# Substitutions in a nanobody directed at a Cu(I)-responsive transcriptional regulator

Target, a Cu(I)-responsive transcriptional regulator from Pseudomonadota: MNISEAAKLSGLSAKQIRDYEKLGLLKPAQRSFSGYRHYEEKDIERLHFIRHSRDVGFSLQQIAQLLALQDDPARNSREVKALTTQHIATLKQQIKQLEKMVSELQRWHNACQGNDSPECPILNGLNRERNGCGCD

Starting nanobody (VHH): EVQLLESGGGEVQPGGSLRLSCAASGFTIRDYEMSWYRQAPGKQREWVSVIFFDGTILYAESVKGRFTISRDNAKNTLYLQMSSLRAEDTAVYYCAKLGWEGYYFKAYWGQGTLVTVKP

Modelled complex:
Amino acid sequence: MNISEAAKLSGLSAKQIRDYEKLGLLKPAQRSFSGYRHYEEKDIERLHFIRHSRDVGFSLQQIAQLLALQDDPARNSREVKALTTQHIATLKQQIKQLEKMVSELQRWHNACQGNDSPECPILNGLNRERNGCGCD
Amino acid sequence: EVQLLESGGGEVQPGGSLRLSCAASGFTIRDYEMSWYRQAPGKQREWVSVIFFDGTILYAESVKGRFTISRDNAKNTLYLQMSSLRAEDTAVYYCAKLGWEGYYFKAYWGQGTLVTVKP
């Protein structure tokens, strides 16, 4: 199948498929007689694995580790669990940071009158540096 | 036979610098994803840095700005330049090769080199 068909079946863009190939996360595509990229069903299975891993927020290097674990017959579930434990902790930290961003934006939003005045607490807040990490 | 041989570890004071090397044999490092990992005593091995096949470089947040990964394709050697070292950087550092062998995506590991940052 061609790259357009592979993109449709995998839920990835053609650019994403090419990028994964360039990174080495996807085996280099065979070329058709006409010189176009040719993808097999096994390639689509790998693309689904990559897409699903990205959907849960795994990074590129974590996807490489997961690919190696998937293909390692000597793998144990402890290794996979350790990777996901670390990832869950990372996602929880991101949730905390997003909650902080929402709180800051809400405070500026609530201070804004929403009138014809040039006074804008929202723009003032966006123009300022944080006063440290906000961990006091 | 794939072999990865790390060197350059040792003891260093906080704020110091070290350069780790990973001599590769049995394959061409340019053709594979090459990575550094580390494992502190009693902890899980964690990723440090990677060079992907196309030369894209990524770092763990804990080392970003302090560590630099590089490769010398002519010497078939991977490097990790470490600066501004901290006590929490104390670990055994491992070189890794990841990539396709036939239809399988495989990982290979070196023996490790110990880095100790004195308190």

Residues are numbered sequentially along each chain, without an antibody numbering scheme. The site on the target is mostly helical. One part runs from Lys22 and Leu23 into a loop spanning Gly24 to Lys27, with the basic Lys42 and Arg46 nearby. Another is a helical stretch presenting Leu60, Gln61, Ala64, Gln65, Leu67, Ala68 and Asp71.

The starting nanobody meets this surface with Phe52 and Asp54 of CDR2, with Leu98, Trp100, Tyr103, Tyr104 and Phe105 of CDR3, and with framework residues Tyr37 and Trp47. All structures and binding effects here are inferred by computation rather than observed. Each candidate is made from, and compared with, the best design so far, called the incumbent.

## Phe52Leu

The first candidate puts leucine in place of Phe52, a CDR2 residue whose ring rests against target Leu23, Leu60 and Gln61. Relative to the incumbent, Phe52Leu is predicted to weaken the association greatly.

No reliable pose emerges, so the leucine's contacts are unknown. Leucine is hydrophobic but smaller and branched, which suggests that bridging the target's leucines takes the reach or flat face of a ring. Phe52 stays.

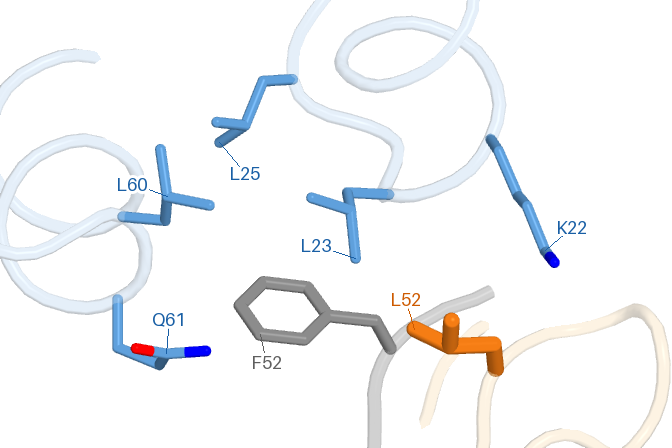
Phe52Leu is shown with the old side chain in gray, the new one in orange, and target Lys22, Leu23, Leu25, Leu60 and Gln61 in blue. The close-ups each come from a single predicted structure, whose polar contacts are dashed; a bond that most other predictions lack is treated as absent in the text.

## Gly102Tyr

Gly102 in CDR3 only grazes target Lys27, and this candidate gives it a tyrosine side chain. The computed effect on binding is strongly unfavorable.

The variant cannot be placed on the target with confidence. There may be no room for a ring, or the loop may need a backbone conformation that glycine adopts more easily than other residues. The substitution is dropped.

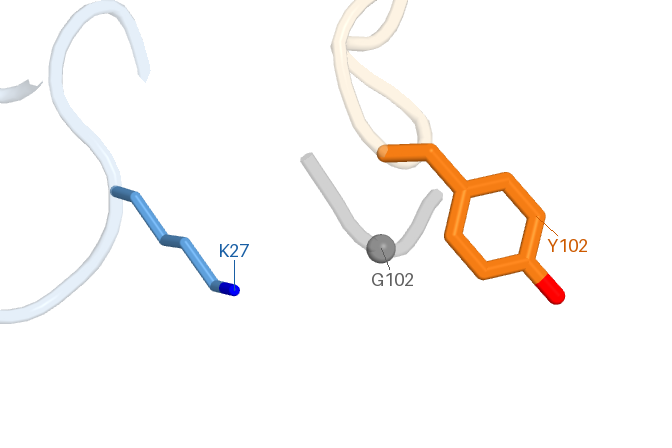
Gly102Tyr is laid onto the incumbent's pose beside target Lys27.

## Gly102Leu

The same glycine, at the edge of target Lys27, now becomes the aliphatic leucine. For Gly102Leu, the predicted verdict is strongly unfavorable.

Again there is no dependable pose. Since aliphatic and aromatic side chains fare alike, the likely difficulty is bulk or the loss of glycine's backbone freedom. The starting design remains the incumbent.

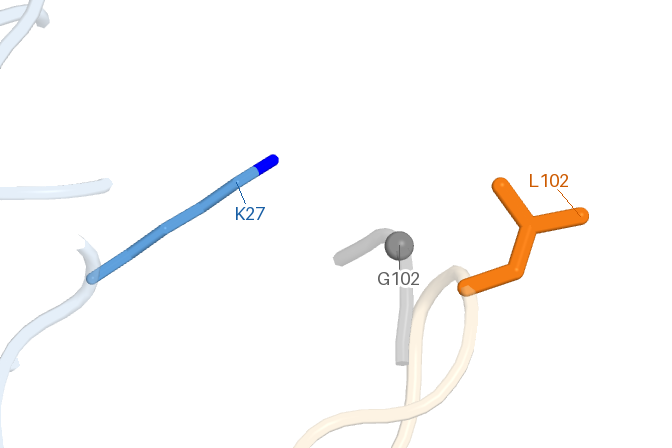
Gly102Leu is superimposed on the incumbent's pose, with target Lys27 drawn.

## Tyr104Gly

Tyr104 in CDR3 lies against target Asp71, and substituting glycine removes its side chain. The expected affinity is far lower than the incumbent's.

The model settles on no trustworthy arrangement of the complex. Glycine gives up the packing surface and adds flexibility to the loop, and either could account for the loss. Tyr104 is retained.

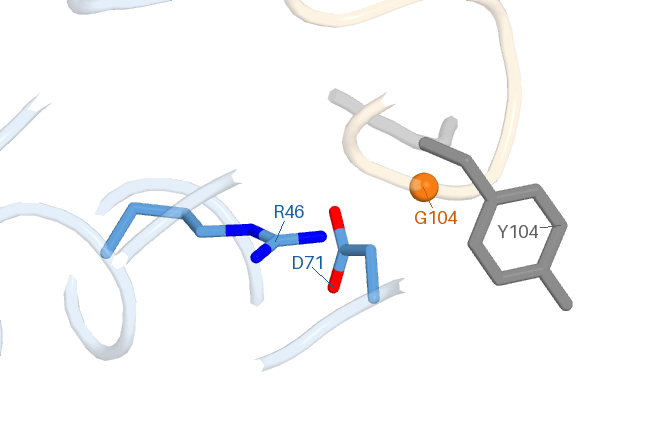
Tyr104Gly is laid onto the incumbent's pose near target Arg46 and Asp71.

## Leu98Phe

Leu98 in CDR3 touches target Ala64, and this candidate exchanges it for phenylalanine. Modelled in complex with the target, the variant appears to be a stronger binder.

Phe98 covers target Gln65 and Ala68 as well as Ala64, and the nanobody's Tyr37 gains a hydrogen bond to Gln65. Alanines one turn apart leave a low patch on a helix, which a side chain with more reach than leucine may fill better. Whether any particular new contact is responsible remains uncertain. Leu98Phe is carried forward.

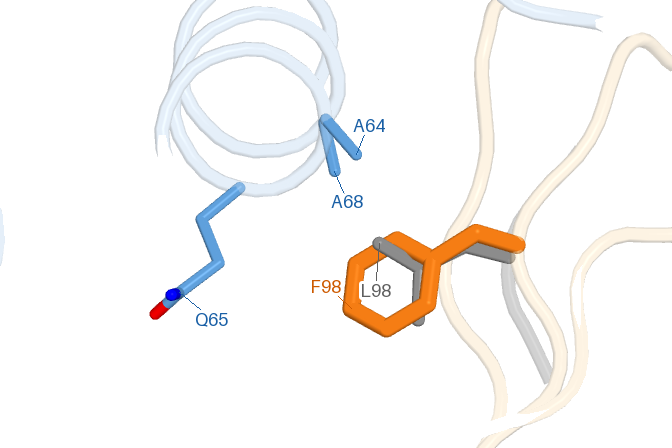
Leu98Phe is shown with target Ala64, Gln65 and Ala68.

## Phe105Asn

In the new incumbent, Phe105 of CDR3 sits among target Leu25, Ala64, Leu67 and Ala68, while its backbone hydrogen-bonds to Asp71. With asparagine in its place, the predicted interaction loses a great deal of strength.

No credible pose is available to inspect. The side chains around the ring are nonpolar, so a small amide would probably leave a gap and shed water without finding good hydrogen-bond partners. Phe105 stays.

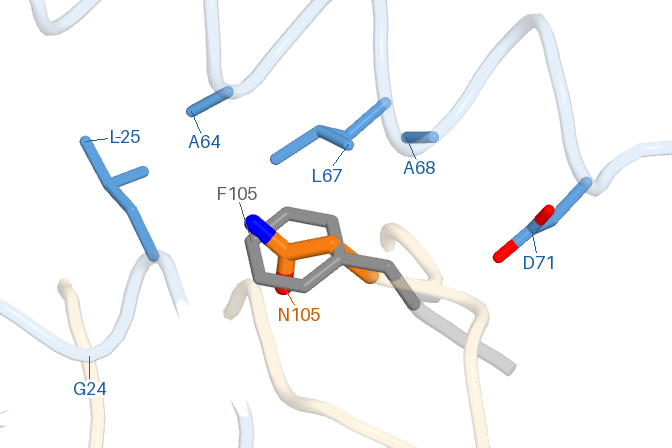
Phe105Asn is overlaid on the incumbent's pose among target Gly24, Leu25, Ala64, Leu67, Ala68 and Asp71.

## Gly102Ser

This candidate puts serine at Gly102, whose backbone in the current incumbent forms a hydrogen bond with target Lys27. Relative to the incumbent, Gly102Ser weakens the modelled association.

Ser102 keeps that hydrogen bond, so the contacts do not explain the decline. The penalty is milder than with tyrosine or leucine, consistent with a cramped or conformationally demanding position where even a small side chain has a cost. Glycine is kept.

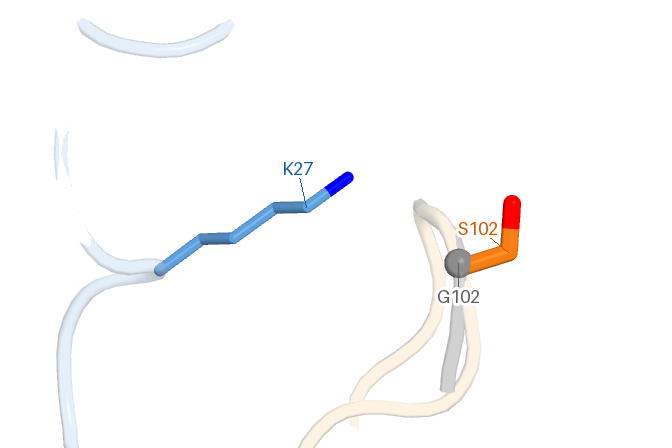
Gly102Ser is shown beside target Lys27.

## Tyr103Asp

Tyr103 in CDR3 leans on target Lys42 and makes a backbone hydrogen bond to target Arg46. This candidate replaces it with aspartate. The computed effect on binding is favorable.

Asp103 preserves the backbone bond and forms salt bridges with target Lys27 and Lys42. Elsewhere, the nanobody's Phe53 loses its packing against target Lys22. A carboxylate probably suits this basic corner better than a neutral ring does, because it complements the charges of both lysines. Tyr103Asp joins Leu98Phe in the incumbent.

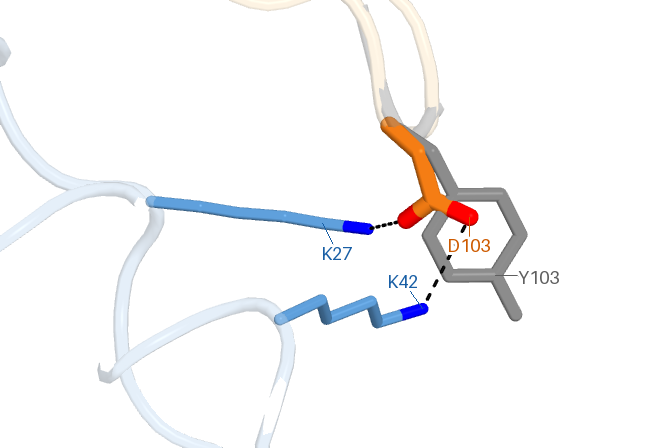
Tyr103Asp is shown with target Lys27 and Lys42.

## Phe98Met

Phe98, which spans target Ala64, Gln65 and Ala68, is changed to the flexible methionine. For Phe98Met, the predicted verdict is about neutral.

Met98 contacts only Ala64. The nanobody's Tyr37 loses its hydrogen bond to target Gln65, while its Phe52 gains contact with target Gln61. Methionine thus resembles the original leucine in its contacts yet ranks with phenylalanine, so contacts alone do not explain the preferences here. Its long, unbranched chain may adapt to the space better than leucine can. The incumbent keeps Phe98.

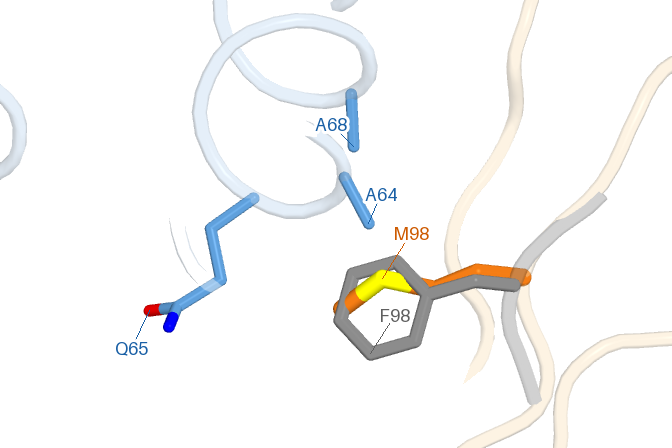
Phe98Met is shown against target Ala64, Gln65 and Ala68.

## Phe105Ser

Serine now replaces Phe105, which packs among target Leu25, Ala64, Leu67 and Ala68 and bonds to Asp71 through its backbone. The expected affinity is far lower than the incumbent's.

As with asparagine, the pose is too uncertain to read. Both small polar residues could in principle keep the backbone bond, so their shared result points to the loss of hydrophobic bulk. The incumbent is unchanged.

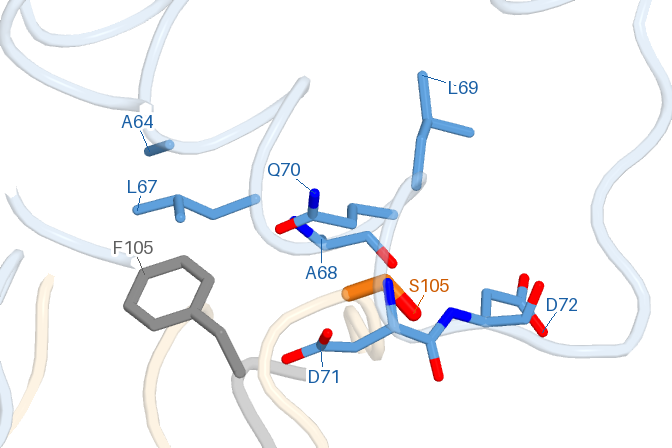
Phe105Ser is laid onto the incumbent's pose beside target Ala64 and the stretch from Leu67 to Asp72.

## Tyr104Phe

This candidate removes only the hydroxyl of Tyr104, the residue resting on target Asp71. In the modelled complex, the variant seems about as good a binder as the incumbent.

Phe104 lies against Asp71 just as tyrosine does. The hydroxyl therefore appears dispensable, and the glycine result more likely reflects the rest of the side chain or a loosened backbone. Tyr104 remains.

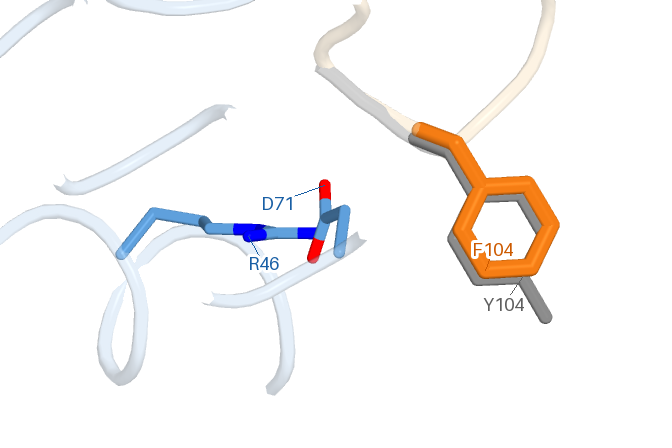
Tyr104Phe is shown with target Arg46 and Asp71.

## Phe53Val

Phe53 in CDR2 makes only glancing contact with target Lys22, Leu23 and Gly24. With valine in its place, the predicted interaction gains strength over the incumbent's.

Val53 packs against target Leu23 and Gly24, and its backbone forms a hydrogen bond with the backbone of Leu23. The smaller side chain plausibly lets CDR2 settle closer to the end of the target helix, where a rigid ring may hold the main chains apart. Phe53Val is carried forward.

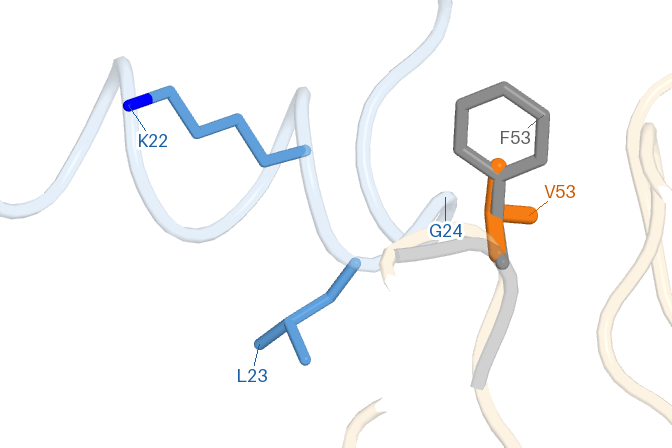
Phe53Val is shown beside target Lys22, Leu23 and Gly24.

## Phe98Tyr

This candidate adds a hydroxyl to Phe98, the ring lying across target Ala64, Gln65 and Ala68. Relative to the incumbent, Phe98Tyr leaves the computed association essentially unaltered.

Tyr98 covers the same residues, and the hydrogen bond from the nanobody's Tyr37 shifts from target Gln65 to Gln61. The site seems to tolerate the hydroxyl without rewarding it. As with methionine, the bond to Gln65 appears nonessential. Phe98 is retained.

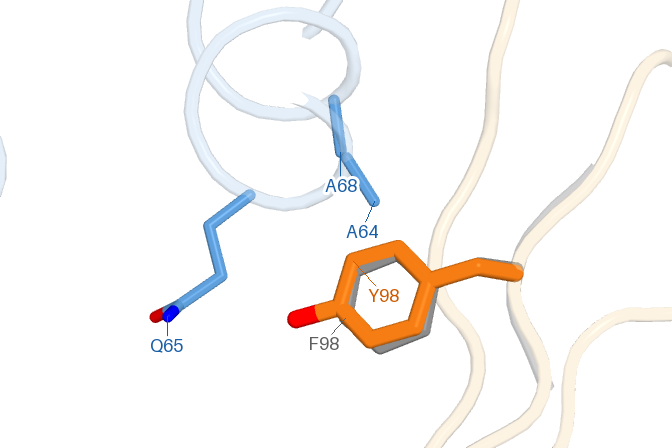
Phe98Tyr is shown with target Ala64, Gln65 and Ala68.

## Val53Leu

Val53, which touches target Leu23 and Gly24 and shares a main-chain hydrogen bond with Leu23, is lengthened to leucine. The predicted effect on binding is negligible.

Leu53 reproduces both the packing and the hydrogen bond. Either aliphatic residue apparently permits the close approach, so valine's exact shape is unlikely to be the cause. Val53 stays.

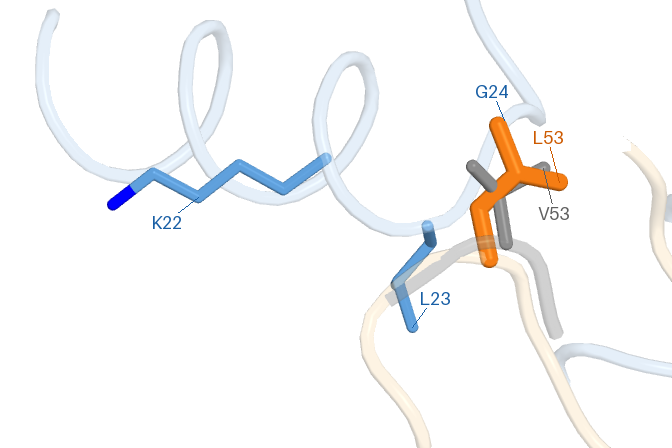
Val53Leu is shown next to target Lys22, Leu23 and Gly24.

## Tyr104Arg

Tyr104, lying against the acidic target Asp71, is replaced by the positively charged arginine. For Tyr104Arg, the computed verdict is roughly neutral.

Arg104 packs against Asp71 and reaches target Pro73, but no salt bridge appears. Neighboring opposite charges evidently do not guarantee a gain. Tyrosine, phenylalanine and arginine rank alike while glycine falls far behind, suggesting that a substantial side chain matters more here than its chemistry. The incumbent keeps Tyr104.

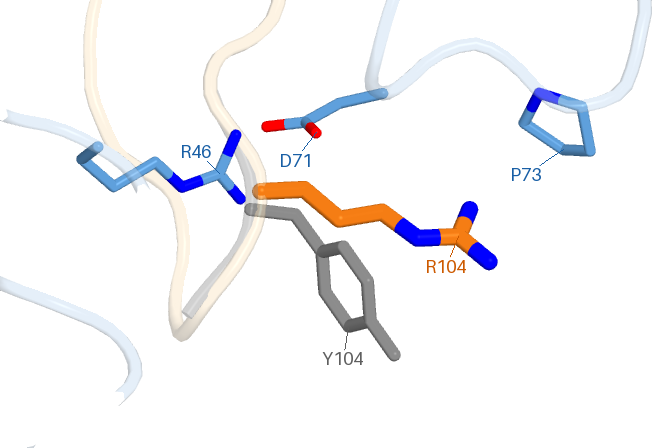
Tyr104Arg is shown with target Arg46, Asp71 and Pro73.

## Phe53Val/Leu98Phe/Tyr103Asp

The best design of the series carries Phe53Val/Leu98Phe/Tyr103Asp. It is predicted to bind far better than the starting nanobody, and its interface is modelled with confidence.

Final sequence: EVQLLESGGGEVQPGGSLRLSCAASGFTIRDYEMSWYRQAPGKQREWVSVIFVDGTILYAESVKGRFTISRDNAKNTLYLQMSSLRAEDTAVYYCAKFGWEGDYFKAYWGQGTLVTVKP

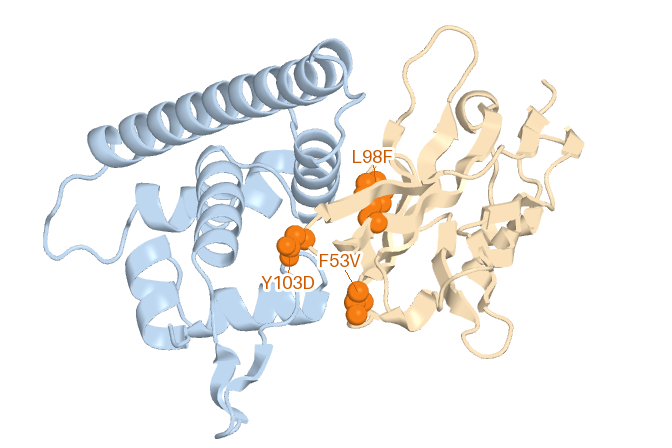
The whole complex is shown with the target in pale blue, the nanobody in pale orange, and the side chains of Phe53Val/Leu98Phe/Tyr103Asp as orange spheres.

## What this target wants from a binder

The predictions favor an aromatic core, with binder Phe52 against target Leu23, Leu25 and Leu60, and binder Phe105 against target Leu25, Ala64, Leu67 and Ala68. At binder position 98, facing target Ala64, phenylalanine, tyrosine and methionine serve about equally. Binder Trp100 lies along the target loop and hydrogen-bonds to the backbone of Gly24 and Leu25, although no candidate tests its importance.

Around this core, the models prefer aspartate at binder position 103 to pair with target Lys27 and Lys42, and valine or leucine at 53, where the backbone meets that of target Leu23. They favor glycine at 102 and a sizable side chain at 104, whether tyrosine, phenylalanine or arginine.

The largest predicted penalties come from leucine at 52, small polar residues at 105, bulky residues at 102 and glycine at 104. Serine at 102, phenylalanine at 53, leucine at 98 and tyrosine at 103 cost less, but the predictions favor avoiding these too.